Interviewer: A methionine on one of the target's helices lies against the antibody's CDR-H2 loop. The target is a RelE/StbE family addiction module toxin from Candidatus Nomurabacteria: MLSIIESKKYKKSLKLYMQNKNFDVSKLEKIIELIQKRIPLDAKYHDHKLKGQLEGIRECHIYPNILLLYKILDKELILLLVDIGSHPKFF

The starting antibody Fv is: VH: QVQLKQSGAELVRPGASVKLSCKASGYTFTGHYINWLKKRPGQGLEWIARIYPGPNFIYYNENFKDKATLTAEKSSSNVYMQLSSLTSEDSAVYFCARYLDDDSDDDIDALDVWGTGTTVTVSS VL: DIVMTQSQKFMSTSGGDRVSITCKTSQNVEDELAWFQQKPGQSPKLLIYSASNRYTGVSDRFTGSGSGTEFIFTISYAQSEDLADYFCHQNLVKPWTFGAGTKLELK

Co-folded model of the target and the binder:
Amino acid sequence: MLSIIESKKYKKSLKLYMQNKNFDVSKLEKIIELIQKRIPLDAKYHDHKLKGQLEGIRECHIYPNILLLYKILDKELILLLVDIGSHPKFF
Amino acid sequence: QVQLKQSGAELVRPGASVKLSCKASGYTFTGHYINWLKKRPGQGLEWIARIYPGPNFIYYNENFKDKATLTAEKSSSNVYMQLSSLTSEDSAVYFCARYLDDDSDDDIDALDVWGTGTTVTVSS
Amino acid sequence: DIVMTQSQKFMSTSGGDRVSITCKTSQNVEDELAWFQQKPGQSPKLLIYSASNRYTGVSDRFTGSGSGTEFIFTISYAQSEDLADYFCHQNLVKPWTFGAGTKLELK
Repeated sequence: MLSIIESKKYKKSLKLYMQNKNFDVSKLEKIIELIQKRIPLDAKYHDHKLKGQLEGIRECHIYPNILLLYKILDKELILLLVDIGSHPKFF
Repeated sequence: QVQLKQSGAELVRPGASVKLSCKASGYTFTGHYINWLKKRPGQGLEWIARIYPGPNFIYYNENFKDKATLTAEKSSSNVYMQLSSLTSEDSAVYFCARYLDDDSDDDIDALDVWGTGTTVTVSS
Repeated sequence: DIVMTQSQKFMSTSGGDRVSITCKTSQNVEDELAWFQQKPGQSPKLLIYSASNRYTGVSDRFTGSGSGTEFIFTISYAQSEDLADYFCHQNLVKPWTFGAGTKLELK
């Protein structure tokens, strides 16, 4: 089971979403749990590696329009939560 | 002034459950995480879990996920921790503590305000 | 889990001396290390956060230093009110972990 580091960007971004009544935190909790346990994400989450400047970072969809960016530090056994946001924020 | 007031001491039997409370005042209750911690003599503190009140966004230490359940009540500014299936290993002082996450110019990330602690004694 | 080691279980002071307490971590925690004071029957009090920053209202006699895996907490002029348990805490990697403490006592 991976340990977790929450980046500063992730913590700030998440606080904004947690103020939104339409943001169901249980969806995020479930996704984090699956990644933390190294369980492959279902296809509906559209999990994949990013390229270019975001190389080594993965994204998955909490909602069709809201992404979780994360990185697995295999050597350290750490799940780094990098950021959360809409698709235009990152692309 | 920021305060966390905890419920009084509990004497309980093995196999029972207990629900501890932590009442927050003096700050925006839904703006900060509340953490629960366990202290037994001769040991370091153990981090149990945290909750962001309002949406009740919770993260448990894996060692405690089958022992502790966190809830919050916005209307009373209370956080609760229920401990289930109590054994003598659960006898401890339990603290709640606020995590200050100030995103101004200072990157303060710390457990800055602690409750007074609730002693739980599990006896046969 | 990150193991927090305070090799000095006890430290003695006769008052007025410089006291230094060490904390070693089993993995790099960057500067995400805090120091707490706890007196018998009381809740912990935050003294130092982010390895070296004094929390509001904390005496300048208390300082912290270090980064990565080795950290030092120093009381520059120990006083009777400083007799307490002192422990380190890392808040980078979840689950968060704590040192077992170093008790400052009278000689």

How do they meet?

Designer: That methionine is Met18, in a helical patch with Leu14, Val25 and Leu28. Nearby, CDR-L3 meets the strand carrying Ile4, Ile5 and Glu6. Antibody residues are marked VH or VL and numbered sequentially along each chain; unmarked residues are the target's. However plausible, these structures and binding effects are computed, not measured.

Interviewer: What happens with VH tyrosine 52 to asparagine and VH proline 55 to leucine?

Designer: Both original residues rest on Met18, the tyrosine also on Lys15 and the proline on Val25. Predicted binding is far weaker, and the mutant has no reliable pose. Packing around Met18 may suffer, through either substitution.

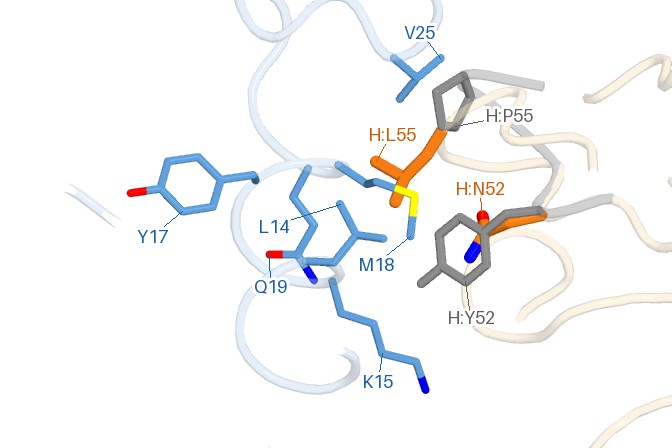
VH tyrosine 52 to asparagine and proline 55 to leucine, overlaid on the earlier pose near Lys15, Met18 and Val25, with old side chains gray, new ones orange and target residues blue. These views use one predicted model apiece and draw its polar contacts as dashes; some don't hold up in repeat predictions, and the text doesn't count them.

Interviewer: And VL lysine 94 to alanine?

Designer: The lysine forms a salt bridge with Glu6 and a backbone-to-backbone hydrogen bond with Ile4. The predicted effect is strongly negative, with no dependable placement. Alanine probably offers too little to replace that side chain.

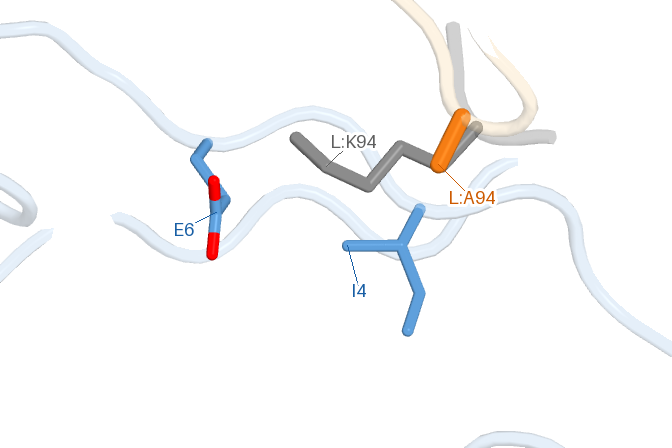
VL lysine 94 to alanine, beside Ile4 and Glu6.

Interviewer: What about VH isoleucine 58 to lysine with VH serine 104 to aspartate?

Designer: The isoleucine's backbone hydrogen-bonds to Glu29; the serine has no lasting contact. The pair is predicted to be beneficial and becomes the working design. The backbone bond stays and the aspartate makes no steady contact, so the contacts leave the gain unexplained.

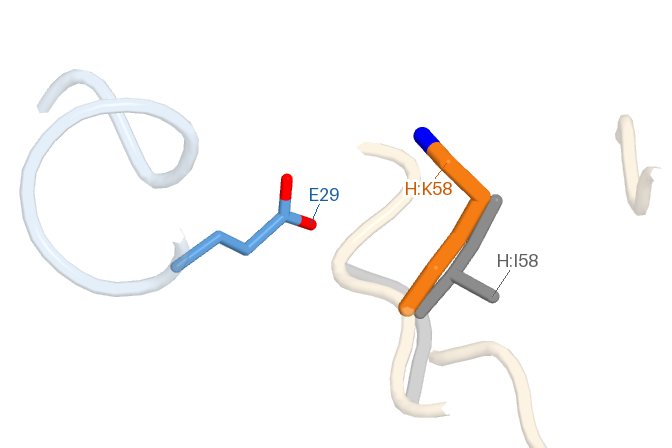
VH isoleucine 58 to lysine, beside Glu29.

Interviewer: VH arginine 50 to glutamate?

Designer: The arginine forms a salt bridge with Glu6. This mutant is far less likely to bind, by the model, and its position is uncertain. Attraction presumably turns into repulsion between acids.

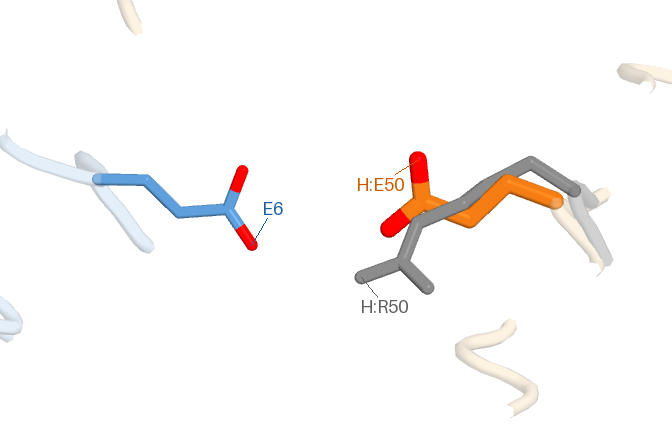
VH arginine 50 to glutamate, beside Glu6.

Interviewer: How does VH tyrosine 52 to valine fare?

Designer: The ring lies against Lys15 and Met18. Replacing it is predicted to be highly deleterious, leaving no convincing pose. Valine is hydrophobic but probably too short to cover the same surface.

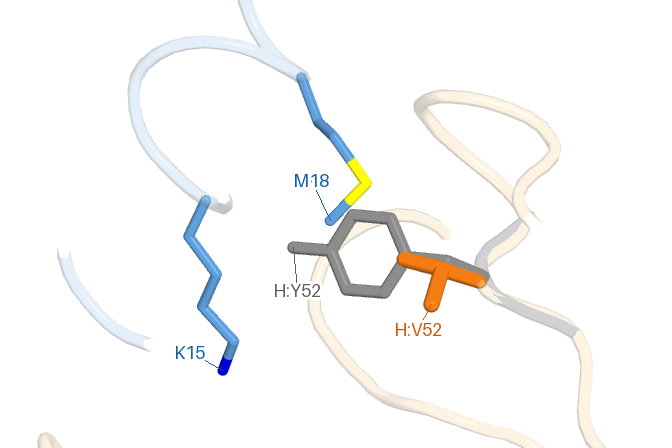
VH tyrosine 52 to valine, overlaid on the earlier pose near Lys15 and Met18.

Interviewer: And VH lysine 58 to threonine?

Designer: The lysine bonds to Glu29 through its backbone. Predicted binding is stronger, so threonine enters the working design. It keeps that bond and adds a side-chain hydrogen bond to Glu29, suggesting that its hydroxyl suits the carboxylate.

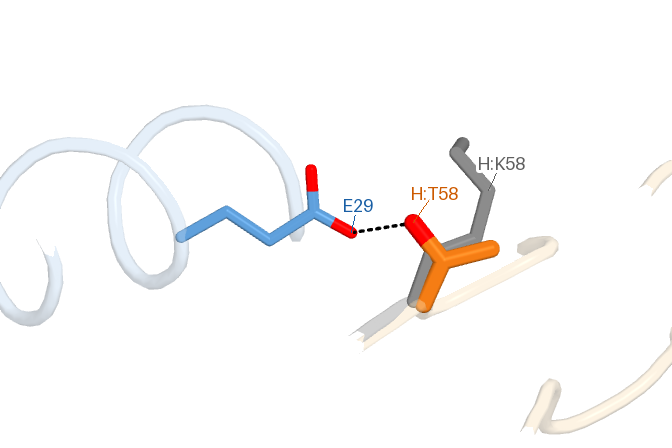
VH lysine 58 to threonine, beside Glu29.

Interviewer: Take VH glycine 31 to proline, VH tyrosine 99 to phenylalanine, VL leucine 92 to aspartate and VL lysine 94 to asparagine.

Designer: The glycine's backbone bonds to Lys15, the tyrosine grazes Lys11, the leucine rests on Ile5, and the lysine holds Ile4 and Glu6. The predicted effect is sharply negative, with no trustworthy pose. Putting an acid against hydrophobic Ile5 is one possible cause.

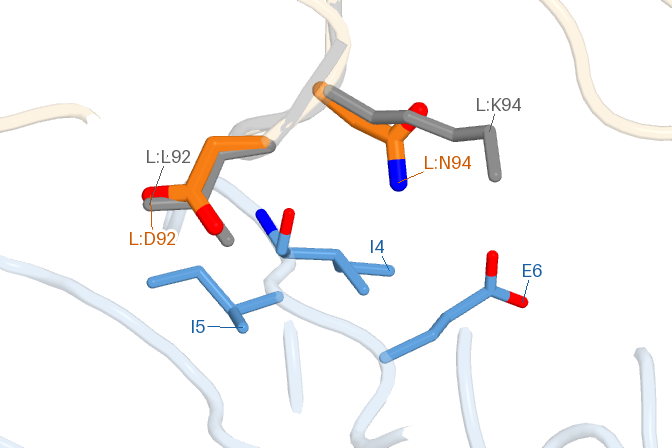
VL lysine 94 to asparagine and leucine 92 to aspartate, overlaid on the earlier pose near Ile4, Ile5 and Glu6.

Interviewer: What of VH tyrosine 33 to arginine, VH tyrosine 52 to tryptophan, VH aspartate 101 to glycine and VL leucine 92 to histidine?

Designer: VH Tyr33 brushes Leu14 and Met18, VH Tyr52 meets Lys15 and Met18, the aspartate pairs with Lys15, and the leucine touches Ile5. Modelled binding is much weaker, and placement is unreliable. Losing an acid and adding arginine near Lys15 may contribute.

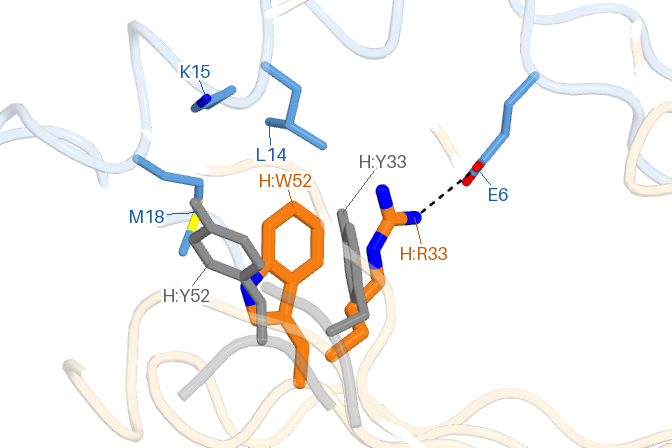
VH tyrosine 52 to tryptophan and tyrosine 33 to arginine, near Glu6, Leu14, Lys15 and Met18.

Interviewer: Now VH threonine 58 to lysine, VH isoleucine 108 to aspartate, VL glutamate 32 to alanine and VL leucine 33 to valine?

Designer: The threonine bonds to Glu29 and the glutamate skims Lys8; the others lack steady contacts. Together they are predicted to be very deleterious. The side-chain bond to Glu29 goes, and VH Tyr52 leaves Lys15. The substitutions outside the interface might also alter loop shape.

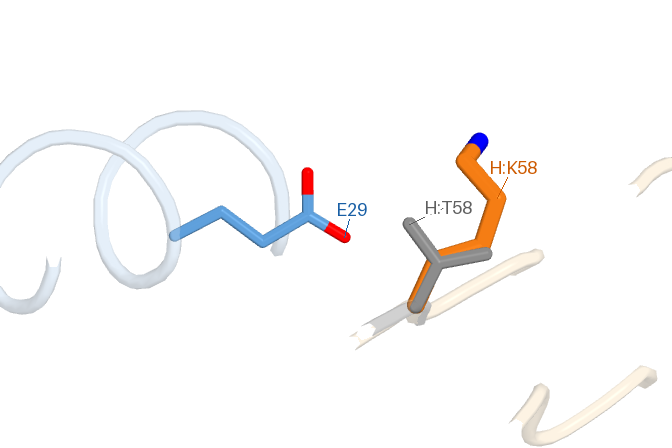
VH threonine 58 to lysine, near Glu29.

Interviewer: Consider VH tyrosine 52 to glutamate, VH asparagine 56 to serine, VH tyrosine 99 to isoleucine and VL lysine 94 to valine.

Designer: VH Tyr52 covers Lys15 and Met18, the asparagine grazes Glu29, VH Tyr99 grazes Lys11, and the lysine engages Ile4 and Glu6. By the model, binding is much less likely, and no clear pose emerges. Losing the ring at VH 52 could suffice, as the earlier valine there suggests.

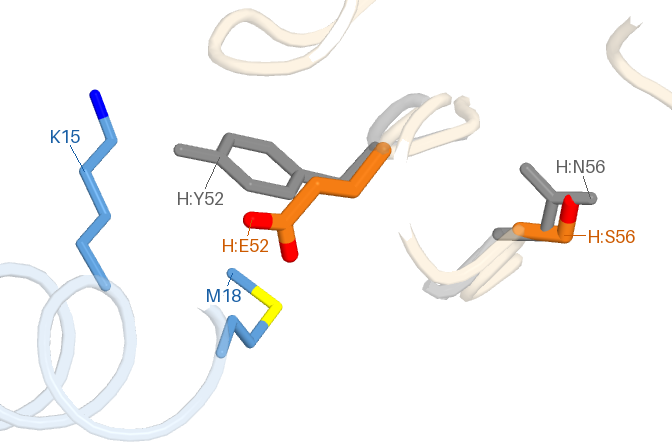
VH tyrosine 52 to glutamate and asparagine 56 to serine, overlaid on the earlier pose near Lys15 and Met18.

Interviewer: And VH tyrosine 59 to tryptophan, VH aspartate 109 to leucine, VL leucine 92 to methionine and VL valine 93 to isoleucine?

Designer: The tyrosine lies against Ile4 and Gln36, hydrogen-bonding to the latter. The aspartate pairs with Lys11, and both VL residues touch Ile5. Predicted binding is far weaker. The pose shifts: tryptophan sits on Met18, Val25 and Glu29, the new leucine meets Lys8, and VH Phe57 loses Leu14 and Met18. The larger ring may not fit the tyrosine's place, though the lost salt bridge could matter too.

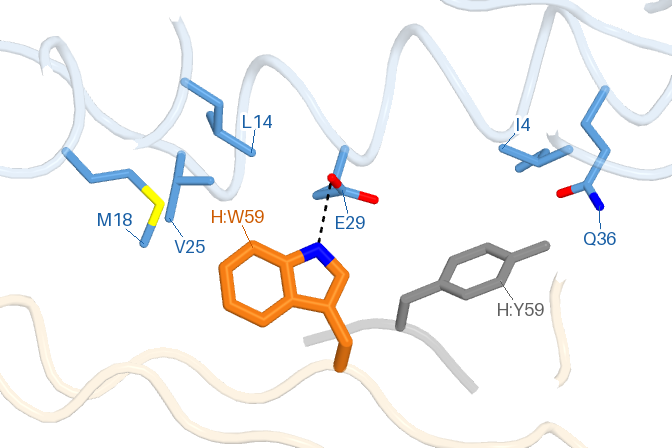
VH tyrosine 59 to tryptophan, with Ile4, Met18, Val25, Glu29 and Gln36.

Interviewer: What about VH tyrosine 33 to leucine, VH phenylalanine 57 to serine, VH aspartate 101 to glutamate and VL lysine 94 to serine?

Designer: The phenylalanine nestles among Leu14, Met18, Val25, Leu28 and Glu29. The tyrosine brushes Leu14 and Met18, the aspartate pairs with Lys15, and the lysine holds Ile4 and Glu6. The predicted effect is heavily negative, without a credible pose. Serine at VH 57 would leave the hydrophobic patch unfilled, one likely contributor.

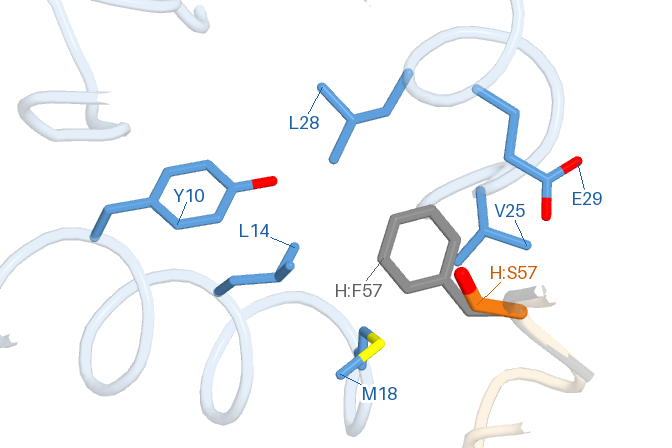
VH phenylalanine 57 to serine, overlaid on the earlier pose among Leu14, Met18, Val25, Leu28 and Glu29.

Interviewer: VH threonine 58 to leucine?

Designer: Threonine bonds to Glu29 through backbone and side chain. The substitution is predicted to be deleterious. Only the backbone bond survives, and VH Tyr59 stops packing against Gln36. A purely hydrophobic side chain seems less suited to this spot.

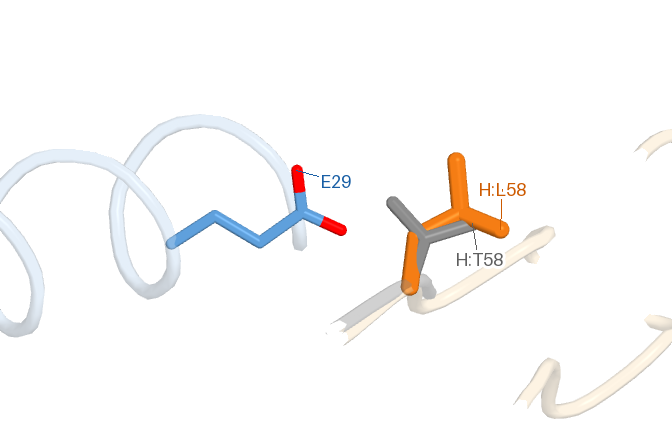
VH threonine 58 to leucine, beside Glu29.

Interviewer: And VH tyrosine 33 to glutamine with VH aspartate 103 to serine?

Designer: The tyrosine lightly touches Leu14 and Met18, the aspartate Lys12. The predicted effect is neutral, and the working design stands. Neither replacement makes steady contact. VH Thr58 loses its bonds to Glu29, while VH Tyr52 trades Lys15 for Leu14 and VH Asp102 pairs with Lys15, so losses and gains may balance.

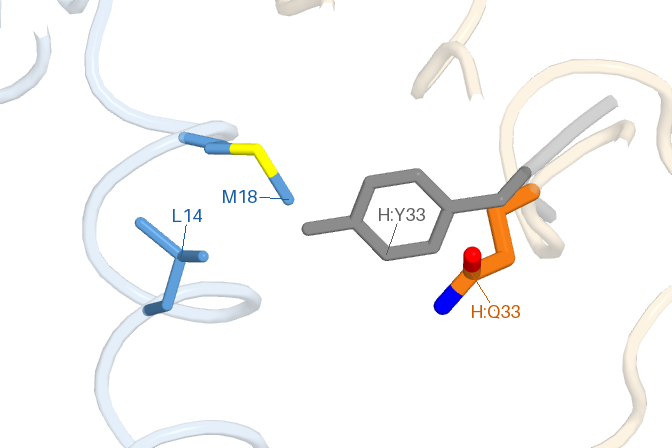
VH tyrosine 33 to glutamine, near Leu14 and Met18.

Interviewer: How about VH tyrosine 52 to tryptophan with VL leucine 92 to proline?

Designer: The tyrosine rests on Lys15 and Met18, the leucine on Ile5. The model makes this mutant far less likely to bind and cannot place it reliably. Tryptophan may crowd the helix, or proline may distort CDR-L3.

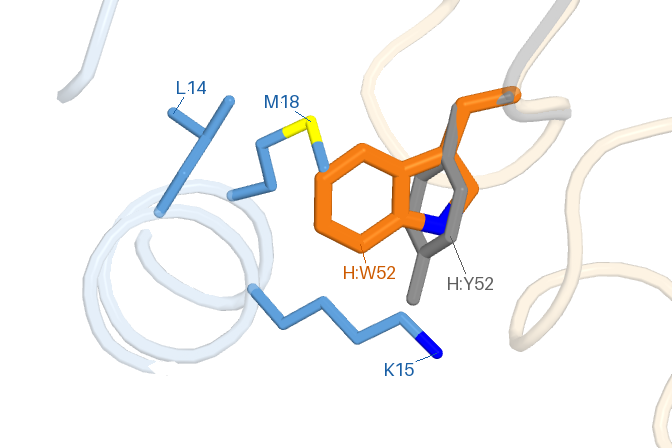
VH tyrosine 52 to tryptophan, overlaid on the earlier pose near Leu14, Lys15 and Met18.

Interviewer: Take VH proline 55 to serine, VH tyrosine 99 to glycine, VH aspartate 105 to glutamine and VL lysine 94 to isoleucine.

Designer: The proline touches Met18 and Val25, the tyrosine grazes Lys11, the aspartate lacks steady contact, and the lysine holds Ile4 and Glu6. The predicted effect is positive, and all four join the working design. Isoleucine keeps the backbone bond and packs against Ile4 and Glu6, perhaps replacing the salt bridge with bulk that alanine lacks. Serine retains Met18, while glycine and glutamine make no lasting contact. VH Thr58 loses its side-chain bond, and VH Asp109 nears the like-charged Glu6. No substitution can be credited alone.

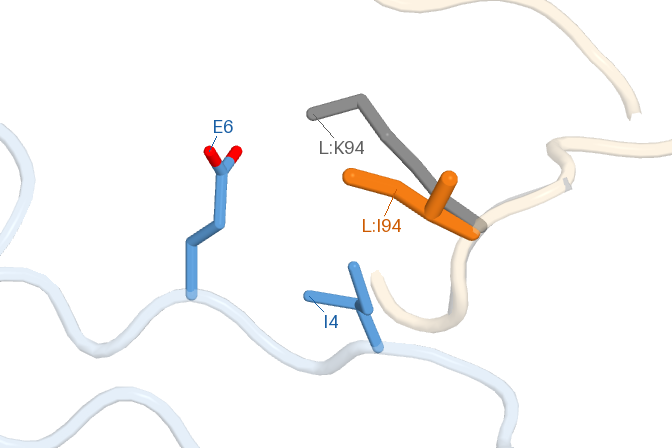
VL lysine 94 to isoleucine, beside Ile4 and Glu6.

Interviewer: And VH serine 55 to tyrosine, VH asparagine 56 to valine, VH aspartate 101 to alanine and VL valine 93 to glutamine?

Designer: The serine touches Met18 and the valine Ile5; the asparagine skims Val25 and Glu29, the aspartate Lys15. Predicted binding is much weaker, with the pose unresolved. Bulk at VH 55 may crowd Met18, although neither leucine nor tyrosine appears there as a lone substitution.

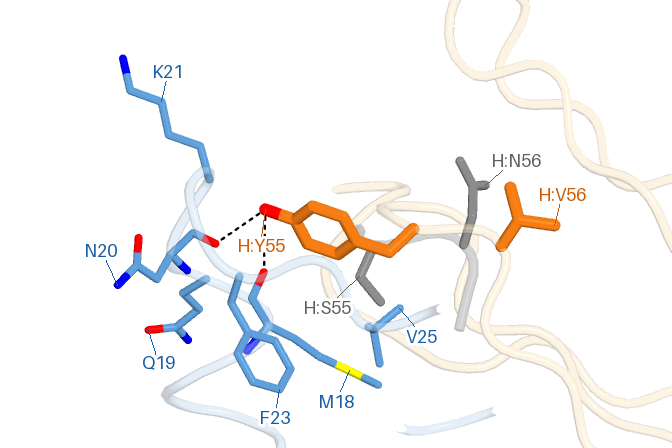
VH serine 55 to tyrosine and asparagine 56 to valine, near Met18, Gln19 and Val25.

Interviewer: What about VH phenylalanine 57 to threonine with VL leucine 92 to threonine?

Designer: The phenylalanine fills the patch around Leu14, Met18, Val25 and Leu28, and the leucine meets Ile5. The pair is predicted to be strongly deleterious. VL Thr92 keeps Ile5, but VH Thr57 reaches only Val25, and its neighbours lose Glu29 and Gln36. New contacts elsewhere, with Gln19, Lys11 and Lys8, apparently cannot compensate.

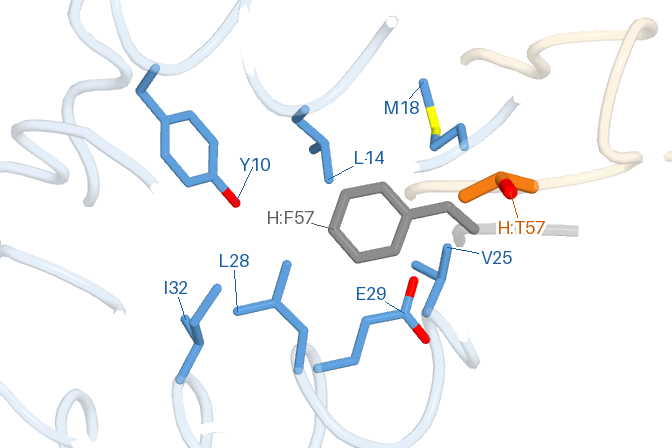
VH phenylalanine 57 to threonine, among Leu14, Met18, Val25, Leu28 and Glu29.

Interviewer: Which design comes out best?

Designer: The one carrying VH Ser55, Thr58, Gly99, Asp104 and Gln105 with VL Ile94. It has a confidently modelled interface and is predicted to bind far better than the start: VH: QVQLKQSGAELVRPGASVKLSCKASGYTFTGHYINWLKKRPGQGLEWIARIYPGSNFTYYNENFKDKATLTAEKSSSNVYMQLSSLTSEDSAVYFCARGLDDDDQDDIDALDVWGTGTTVTVSS VL: DIVMTQSQKFMSTSGGDRVSITCKTSQNVEDELAWFQQKPGQSPKLLIYSASNRYTGVSDRFTGSGSGTEFIFTISYAQSEDLADYFCHQNLVIPWTFGAGTKLELK

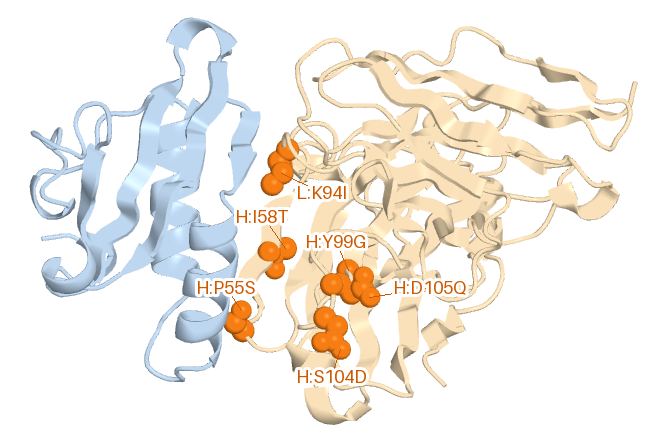
The final complex, target pale blue and binder pale orange, with side chains that differ from the start as orange spheres.

Interviewer: So what does this target want?

Designer: On the helices, the predictions favor phenylalanine at VH 57 in the hydrophobic patch, tyrosine at VH 52 against Met18, and something small at VH 55. Threonine suits VH 58 beside Glu29, though its side-chain bond comes and goes. The best design also keeps VH Tyr59 against Ile4 and Gln36, and VH Asp109 paired with Lys11.

Along the strand, they favor arginine at VH 50 for Glu6 and hydrophobic residues at VL 92 and 93 over Ile5. VL 94 bonds to the Ile4 backbone and accepts lysine or, with its companion substitutions, isoleucine. The model argues against an acid at VH 50, alanine at VL 94, leucine at VH 58, and shrinking the rings at VH 52 or 57.